# Nanobody mutants at the C-terminal loops of a pentapeptide repeat protein

A single phenylalanine was the only aromatic residue at the binding site, set among leucines and small polar residues. The target was a pentapeptide repeat-containing protein from Chroococcidiopsis sp. CCALA 051, or possibly one domain of it, and the binder was a nanobody. All structures and effects on binding described here were computational predictions, not experimental measurements.

Target sequence: MSEAKLSAAILKGTDLKEAILRKSILRAADLTGTDLSGADLSEVDFTGADLTDTKLHGASLSRANLSAVGSFKRVDLSAANLSGANLRGLDLKTANLSGTNLSGANLDEASFTETNMG

Starting nanobody: QVQLVESGGGLVQAGGSLRLSCAASGSIFRILAMGWYRQAPGKQRELVAVIDQRGDTKYADSVEGRSTISSDNAKNTVYLQLSSLKPEDTAVYYCNALILRRGPIDILEEYWGQGTQVTVSS

Modelled complex:
Amino acid sequence: MSEAKLSAAILKGTDLKEAILRKSILRAADLTGTDLSGADLSEVDFTGADLTDTKLHGASLSRANLSAVGSFKRVDLSAANLSGANLRGLDLKTANLSGTNLSGANLDEASFTETNMG
Amino acid sequence: QVQLVESGGGLVQAGGSLRLSCAASGSIFRILAMGWYRQAPGKQRELVAVIDQRGDTKYADSVEGRSTISSDNAKNTVYLQLSSLKPEDTAVYYCNALILRRGPIDILEEYWGQGTQVTVSS
């Protein structure tokens, strides 16, 4: 298991395709424009993180906590696994959720008025 | 299977009002958003209004102040009230929904109705 401590890390624009970051702490990290396609982000703590324009195509975010993320604008979650993830209250209006597995996810109070389905 | 069935379209005089309805039925676990798009001849389909599970709404600028979207969650139904209708509102109106469909895994899918014609005469 990777349990990296990356709080406040500046990862803007970084290529992290297929990275193994399971159970890592990314609190307040700058992930703007980061490519995390295919990454294992299961059980990651994203509290306060900026995920604007992040690519998460095919990533695993199972049981991740996204409820207190700092920014979630234009995130690509297509084909991602969000099973059991906490998305409560998340602004999903600009997210791409095409083909996303949401089994058991908490979607209470999440916003969908402009959500892109591909 | 999930189906969206629109009703309430028709011919109306300019200045008049119309209420569109769309009911969702089938293998529905949860409706996350419902709304309306329209397409006039020779034009691209455009958003008219959407309401999500929180009751948050978004309206196109062209209908703001003249339209109200609302939902009856017990009936899986969305309504669009259009008033002060203009000939420019003539279009086919399509119901749209983001629905978490019950299955072996729960997948979020987008559904469209077949459309209902609204014609506004001058």

Residues were numbered sequentially along each chain, not by an antibody scheme. Initially, the nanobody's CDR1 and CDR2 surrounded target Phe112, while CDR3 lay along target Leu97, Leu102 and Met117. Each mutant was made from the running best nanobody and compared with it.

## The Phe112 patch and its borders

Leu32Ile with Lys58Arg ranked worse. Leu32 in CDR1 had rested against target Leu107 and Phe112, and Lys58 in CDR2 had formed a salt bridge with target Glu114. Both mutations preserved the chemistry while altering the shape, but the complex could not be modelled reliably, and neither could be singled out.

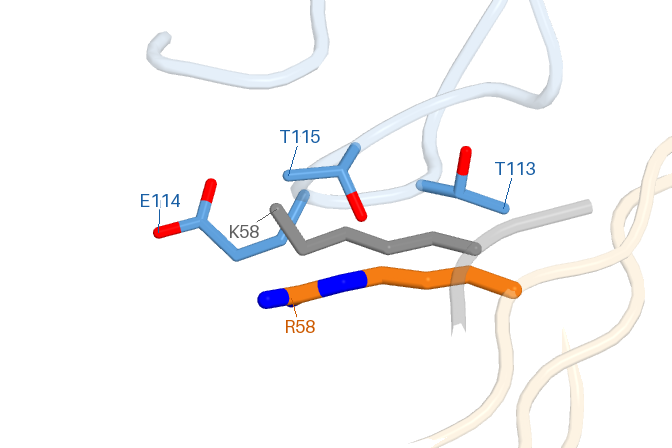
Lys58Arg near target Thr113, Glu114 and Thr115, with the old side chain gray, the new one orange and target residues blue. Here and below, any dashes link polar atoms that lie close in one sampled model; a bond that most other predictions lack is treated as absent in the text.

Val50His with Asp52Glu reduced predicted binding. In CDR2, Val50 had touched target Thr113, and Asp52 had hydrogen-bonded to target Ser111 and the Phe112 backbone. No dependable pose emerged; two larger side chains may have crowded this stretch.

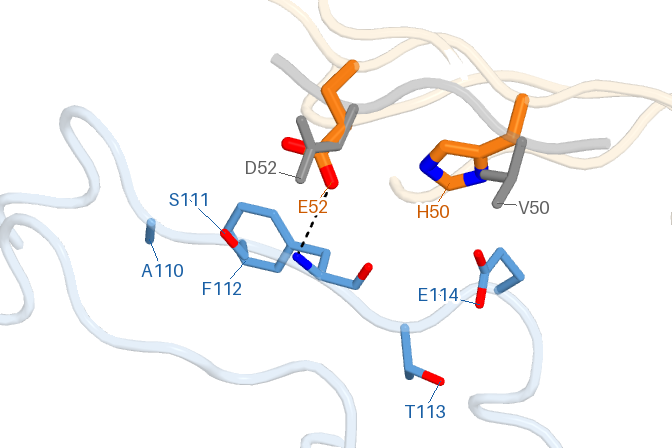
Val50His and Asp52Glu beside target Ser111, Phe112 and Thr113.

Computed binding went down with Leu32Val and Asp106Ser, and the binding mode became uncertain. Asp106 in CDR3 had bonded to target Leu102 and Ser103 through its backbone, which serine could also supply. The shorter reach of valine toward target Leu107 and Phe112 was one possible cause.

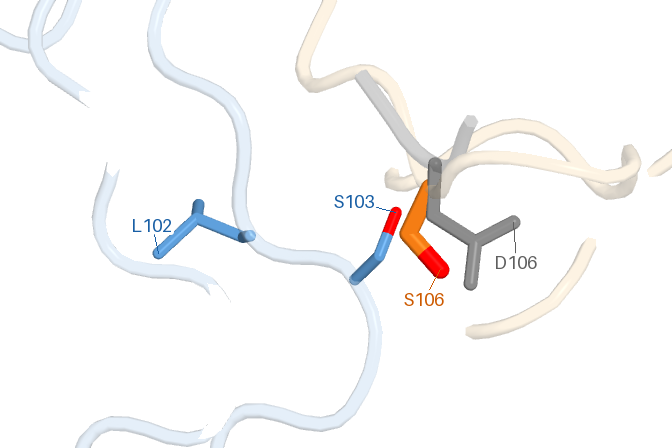
Asp106Ser near target Leu102 and Ser103, overlaid on the earlier design's pose.

## The CDR3 edge and the CDR2 flank

Asp106Glu ranked better and became the running best. Both backbone hydrogen bonds remained, and the longer side chain now lay against target Ser103 and added a hydrogen bond to it. The extra reach probably helped, since the charge was unchanged.

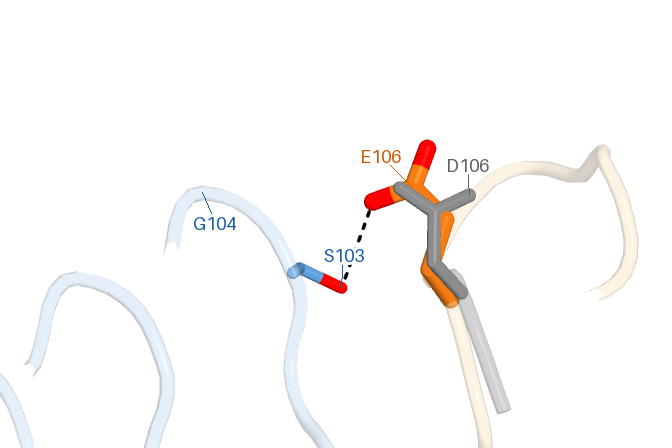
Asp106Glu beside target Ser103 and Gly104.

Arg101Leu lowered computed binding and was set aside. This CDR3 arginine had no persistent contact with the target, yet the mutant could not be placed reliably. The contacts offered no explanation.

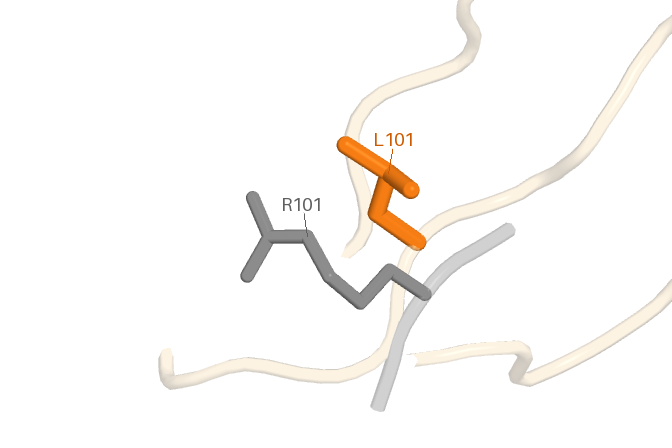
Arg101Leu, with no target residue close enough to be drawn.

With Val50Met, predicted binding was essentially unchanged. Methionine touched target Thr113 as valine had, while nanobody Arg54 lost a hydrogen bond to the target Glu109 backbone. Additional nonpolar bulk apparently offered little here, and valine stayed.

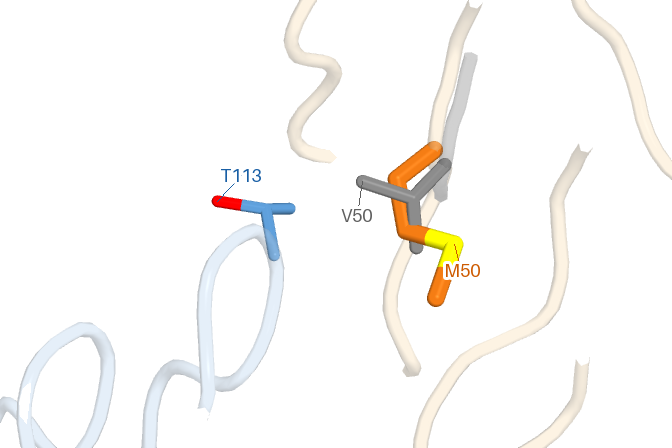
Val50Met next to target Thr113.

Leu32Gly with Lys58Ser ranked far worse. The pair removed both the side chain covering target Leu107 and Phe112 and the positive charge facing target Glu114. No credible pose remained, and either loss could have been responsible.

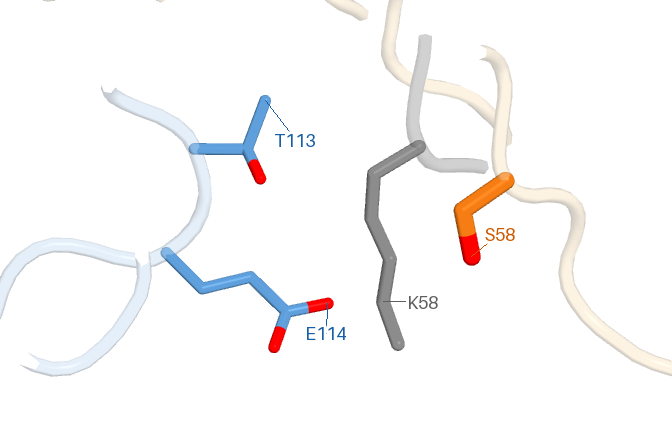
Lys58Ser near target Thr113 and Glu114.

Glu106Leu ranked about the same, so glutamate was retained. Leucine kept the backbone bonds and the packing against target Ser103 but lacked the side-chain hydrogen bond; nanobody Arg54 also lost a salt bridge to target Glu109. This suggested that contact with the serine mattered more than charge at position 106.

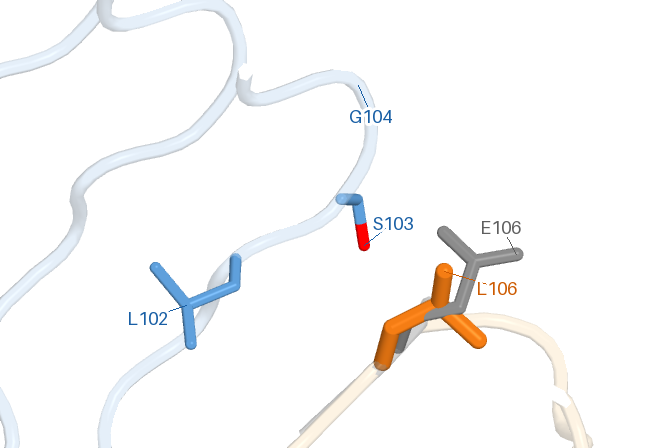
Glu106Leu beside target Leu102, Ser103 and Gly104.

For Asp52Pro with Leu108Asp, computed binding fell sharply and the pose was unresolved. Proline could not reproduce the hydrogen bond from Asp52 to the target Phe112 backbone. Aspartate put a charge where Leu108 in CDR3 had nestled among target Leu97, Leu102 and Met117, a setting where shedding water would probably be costly.

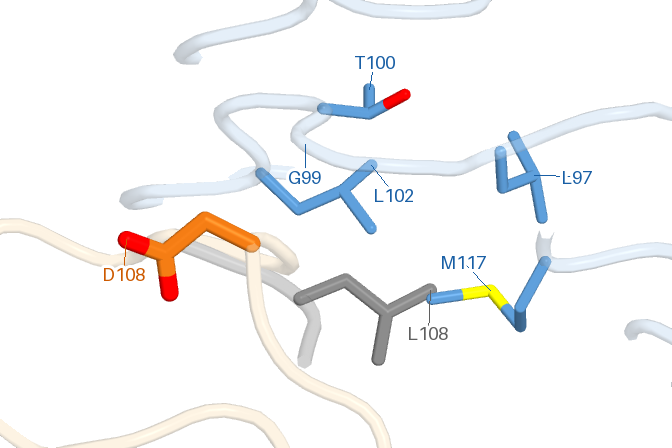
Leu108Asp near target Leu97, Leu102 and Met117, overlaid on the earlier design's pose.

## The backbone around Phe112 and the contacts near Asn101

Ala33Arg with Gln53His improved predicted binding, and both were carried forward. Ala33 in CDR1 had only grazed target Phe112, whereas arginine lay against it and hydrogen-bonded to the backbone of target Phe112, Thr113 and Thr115. His53 in CDR2 kept glutamine's contact with the ring and its bond to the target Ala110 backbone, but not the bond to Leu107. Nanobody Arg30 and Arg54 lost salt bridges, while Ile105 gained contact with target Asn101. Arginine's several hydrogen-bond donors plausibly suited the exposed backbone, although its contribution was not isolated.

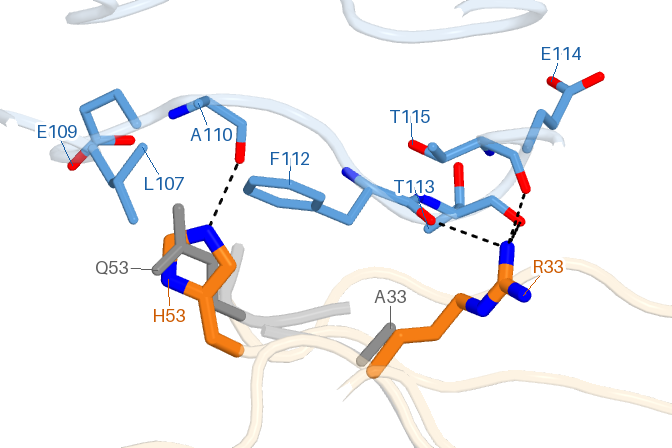
Ala33Arg and Gln53His around target Ala110, Phe112, Thr113 and Thr115.

Ile105Ser with Glu106Met greatly reduced predicted binding and left no trustworthy pose. In CDR3, Ile105 had leaned on target Asn101, and Glu106 had bonded to target Ser103. Because leucine had been tolerated at 106, the flexibility of serine at 105 was a tentative explanation.

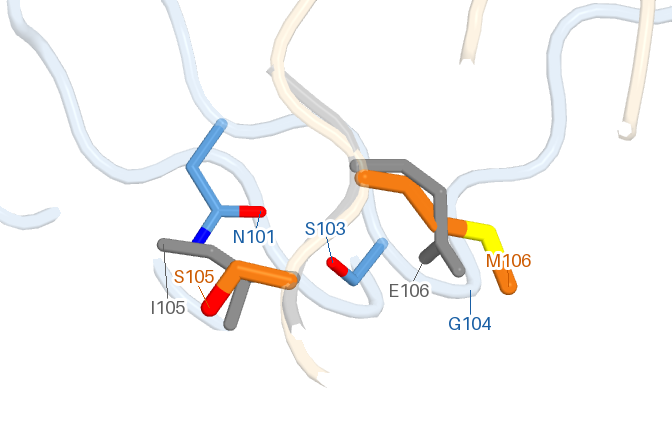
Ile105Ser and Glu106Met near target Asn101 and Ser103.

Arg30Pro ranked far worse. This CDR1 arginine had by now only brushed target Leu107, and proline made no lasting contact. However, nanobody Leu32 lost its contact with Leu107 and Glu106 lost a bond to target Ser103, despite a regained salt bridge at Lys58. Proline may have distorted the loop.

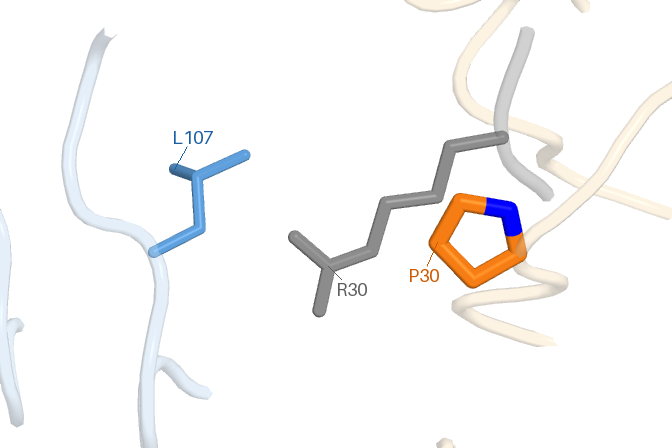
Arg30Pro near target Leu107.

Computed binding dropped steeply with Asp56His. Both residues at this CDR2 position made only glancing contact with the target, but nanobody Arg54 lost its hold on target Ala110 and its hydrogen bond to Ser111. The aspartate may have helped to position that arginine.

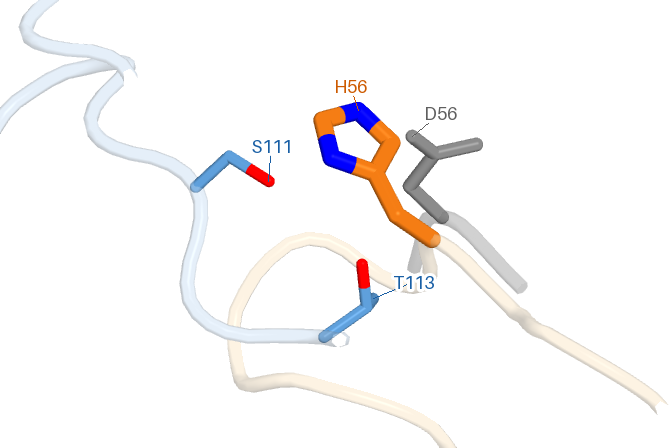
Asp56His near target Ser111 and Thr113.

## The CDR3 tip and the leucine-rich surface

Arg101Leu with Ile105Pro ranked better and became the running best. Position 101 still made no stable contact, and proline merely skimmed target Asn101 and Ser103. Since Arg101Leu alone had ranked worse in an earlier background, proline may have helped by stiffening CDR3, but the contacts did not account for the gain.

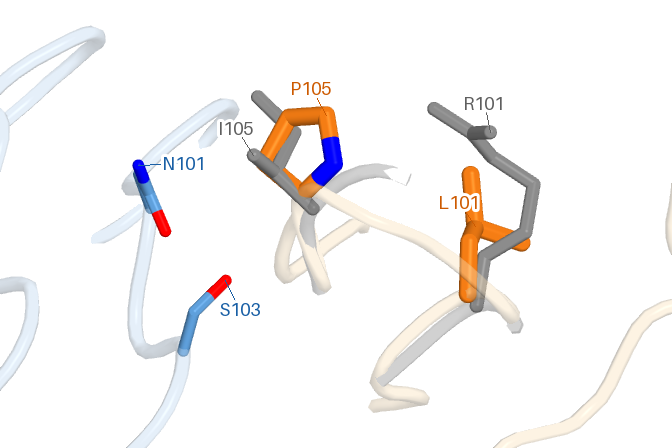
Arg101Leu and Ile105Pro, with target Asn101 and Ser103.

Arg33Lys with Leu100Arg strongly reduced predicted binding. Lysine kept the bond to the target Thr115 backbone but lost the one to Phe112. In CDR3, Arg100 retained leucine's contact with target Leu102 and added backbone bonds to target Leu102 and Ala105, while nanobody Glu106 lost a bond to Ser103. Fewer donors at 33, or a charge beside the target's leucines, may have outweighed the new contacts.

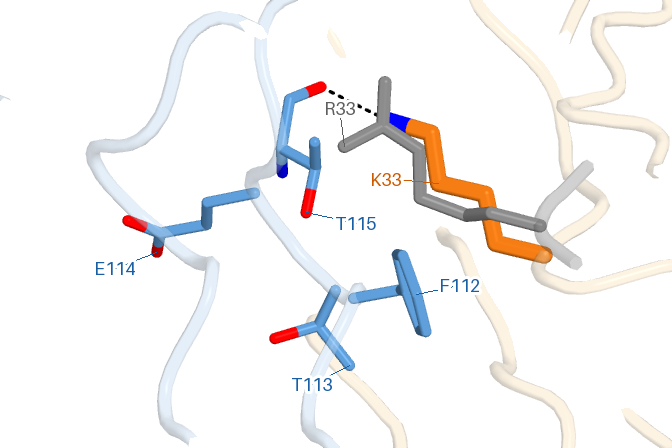
Arg33Lys beside target Phe112, Thr113 and Thr115.

Leu32Arg ranked far worse, and no reliable complex was obtained. A long, charged side chain had replaced the leucine covering target Leu107 and Phe112. Together with the earlier mutants at 32, this suggested a need for both nonpolar character and leucine's shape.

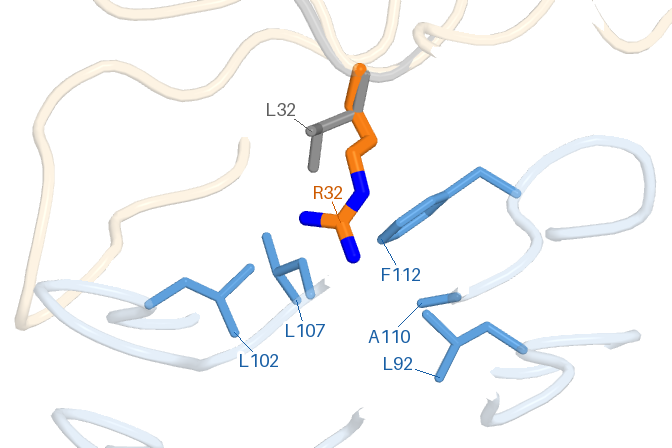
Leu32Arg near target Leu107 and Phe112, overlaid on the earlier design's pose.

With Leu100Arg and Leu108Tyr, computed binding went down markedly and the pose was undetermined. Both nanobody leucines had contacted target Leu102. A charge and a rigid, bulky ring probably fitted that aliphatic surface poorly, though their effects were not separated.

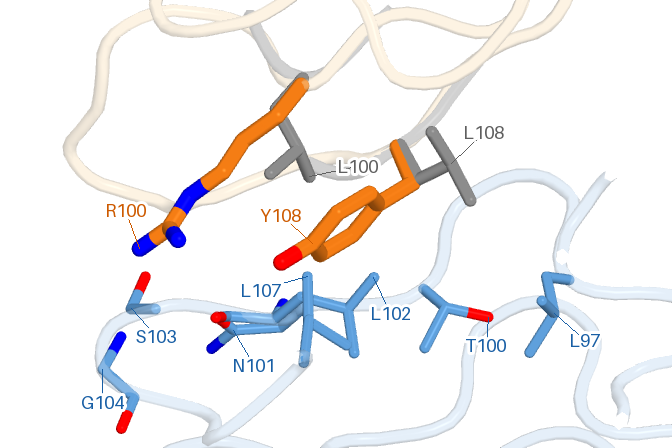
Leu100Arg and Leu108Tyr near target Leu97 and Leu102, overlaid on the earlier design's pose.

Val50Thr with Leu108Met improved predicted binding, and both were kept. Threonine, close to valine in size, replaced a nonpolar contact with a hydrogen bond to the target Thr113 backbone. Flexible methionine preserved the contacts with target Leu97 and Leu102 and the backbone bonds to Gly99 and Thr100, while exchanging contact with Met117 for Phe112. Either mutation could have supplied the gain.

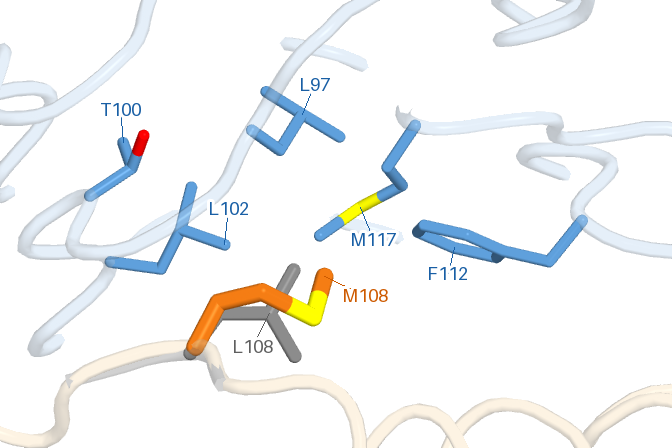
Leu108Met among target Leu97, Leu102, Phe112 and Met117.

## The interface as a whole

This last mutant was the best overall, ranking far better than the start, with a confidently predicted interface. It carried Ala33Arg, Val50Thr, Gln53His, Arg101Leu, Ile105Pro, Asp106Glu and Leu108Met.

Final nanobody: QVQLVESGGGLVQAGGSLRLSCAASGSIFRILRMGWYRQAPGKQRELVATIDHRGDTKYADSVEGRSTISSDNAKNTVYLQLSSLKPEDTAVYYCNALILLRGPPEIMEEYWGQGTQVTVSS

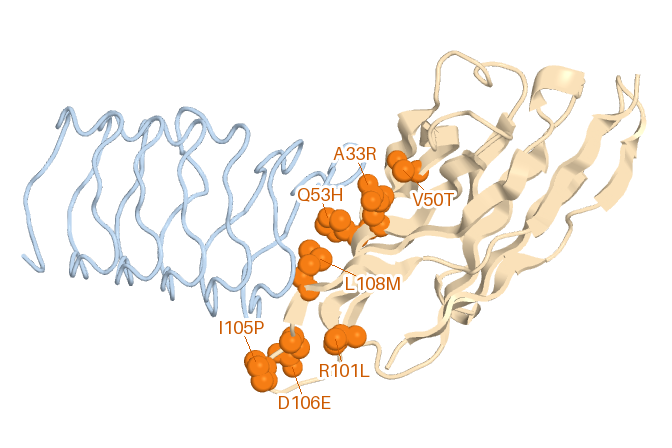
The final complex, with the target pale blue, the nanobody pale orange and side chains differing from the start as orange spheres.

The predictions favored nonpolar cover for the target's leucines and Phe112: leucine at nanobody positions 32, 98 and 100, and methionine or leucine at 108. Along the target backbone from Ala110 to Thr115, they favored the hydrogen-bonding set of nanobody Arg33, Thr50, Asp52, His53 and Arg54, with Lys58 facing target Glu114. In CDR3, they favored backbone pairing through positions 106 and 108, and glutamate or leucine at 106 to reach target Ser103.

The predictions disfavored mutants that placed charges against the leucine-rich surface or replaced nanobody Leu32 or Asp52, although most of that evidence came from paired mutations. They also argued against proline at 30 and histidine at 56, where residues that scarcely touched the target appeared to support neighbors that did.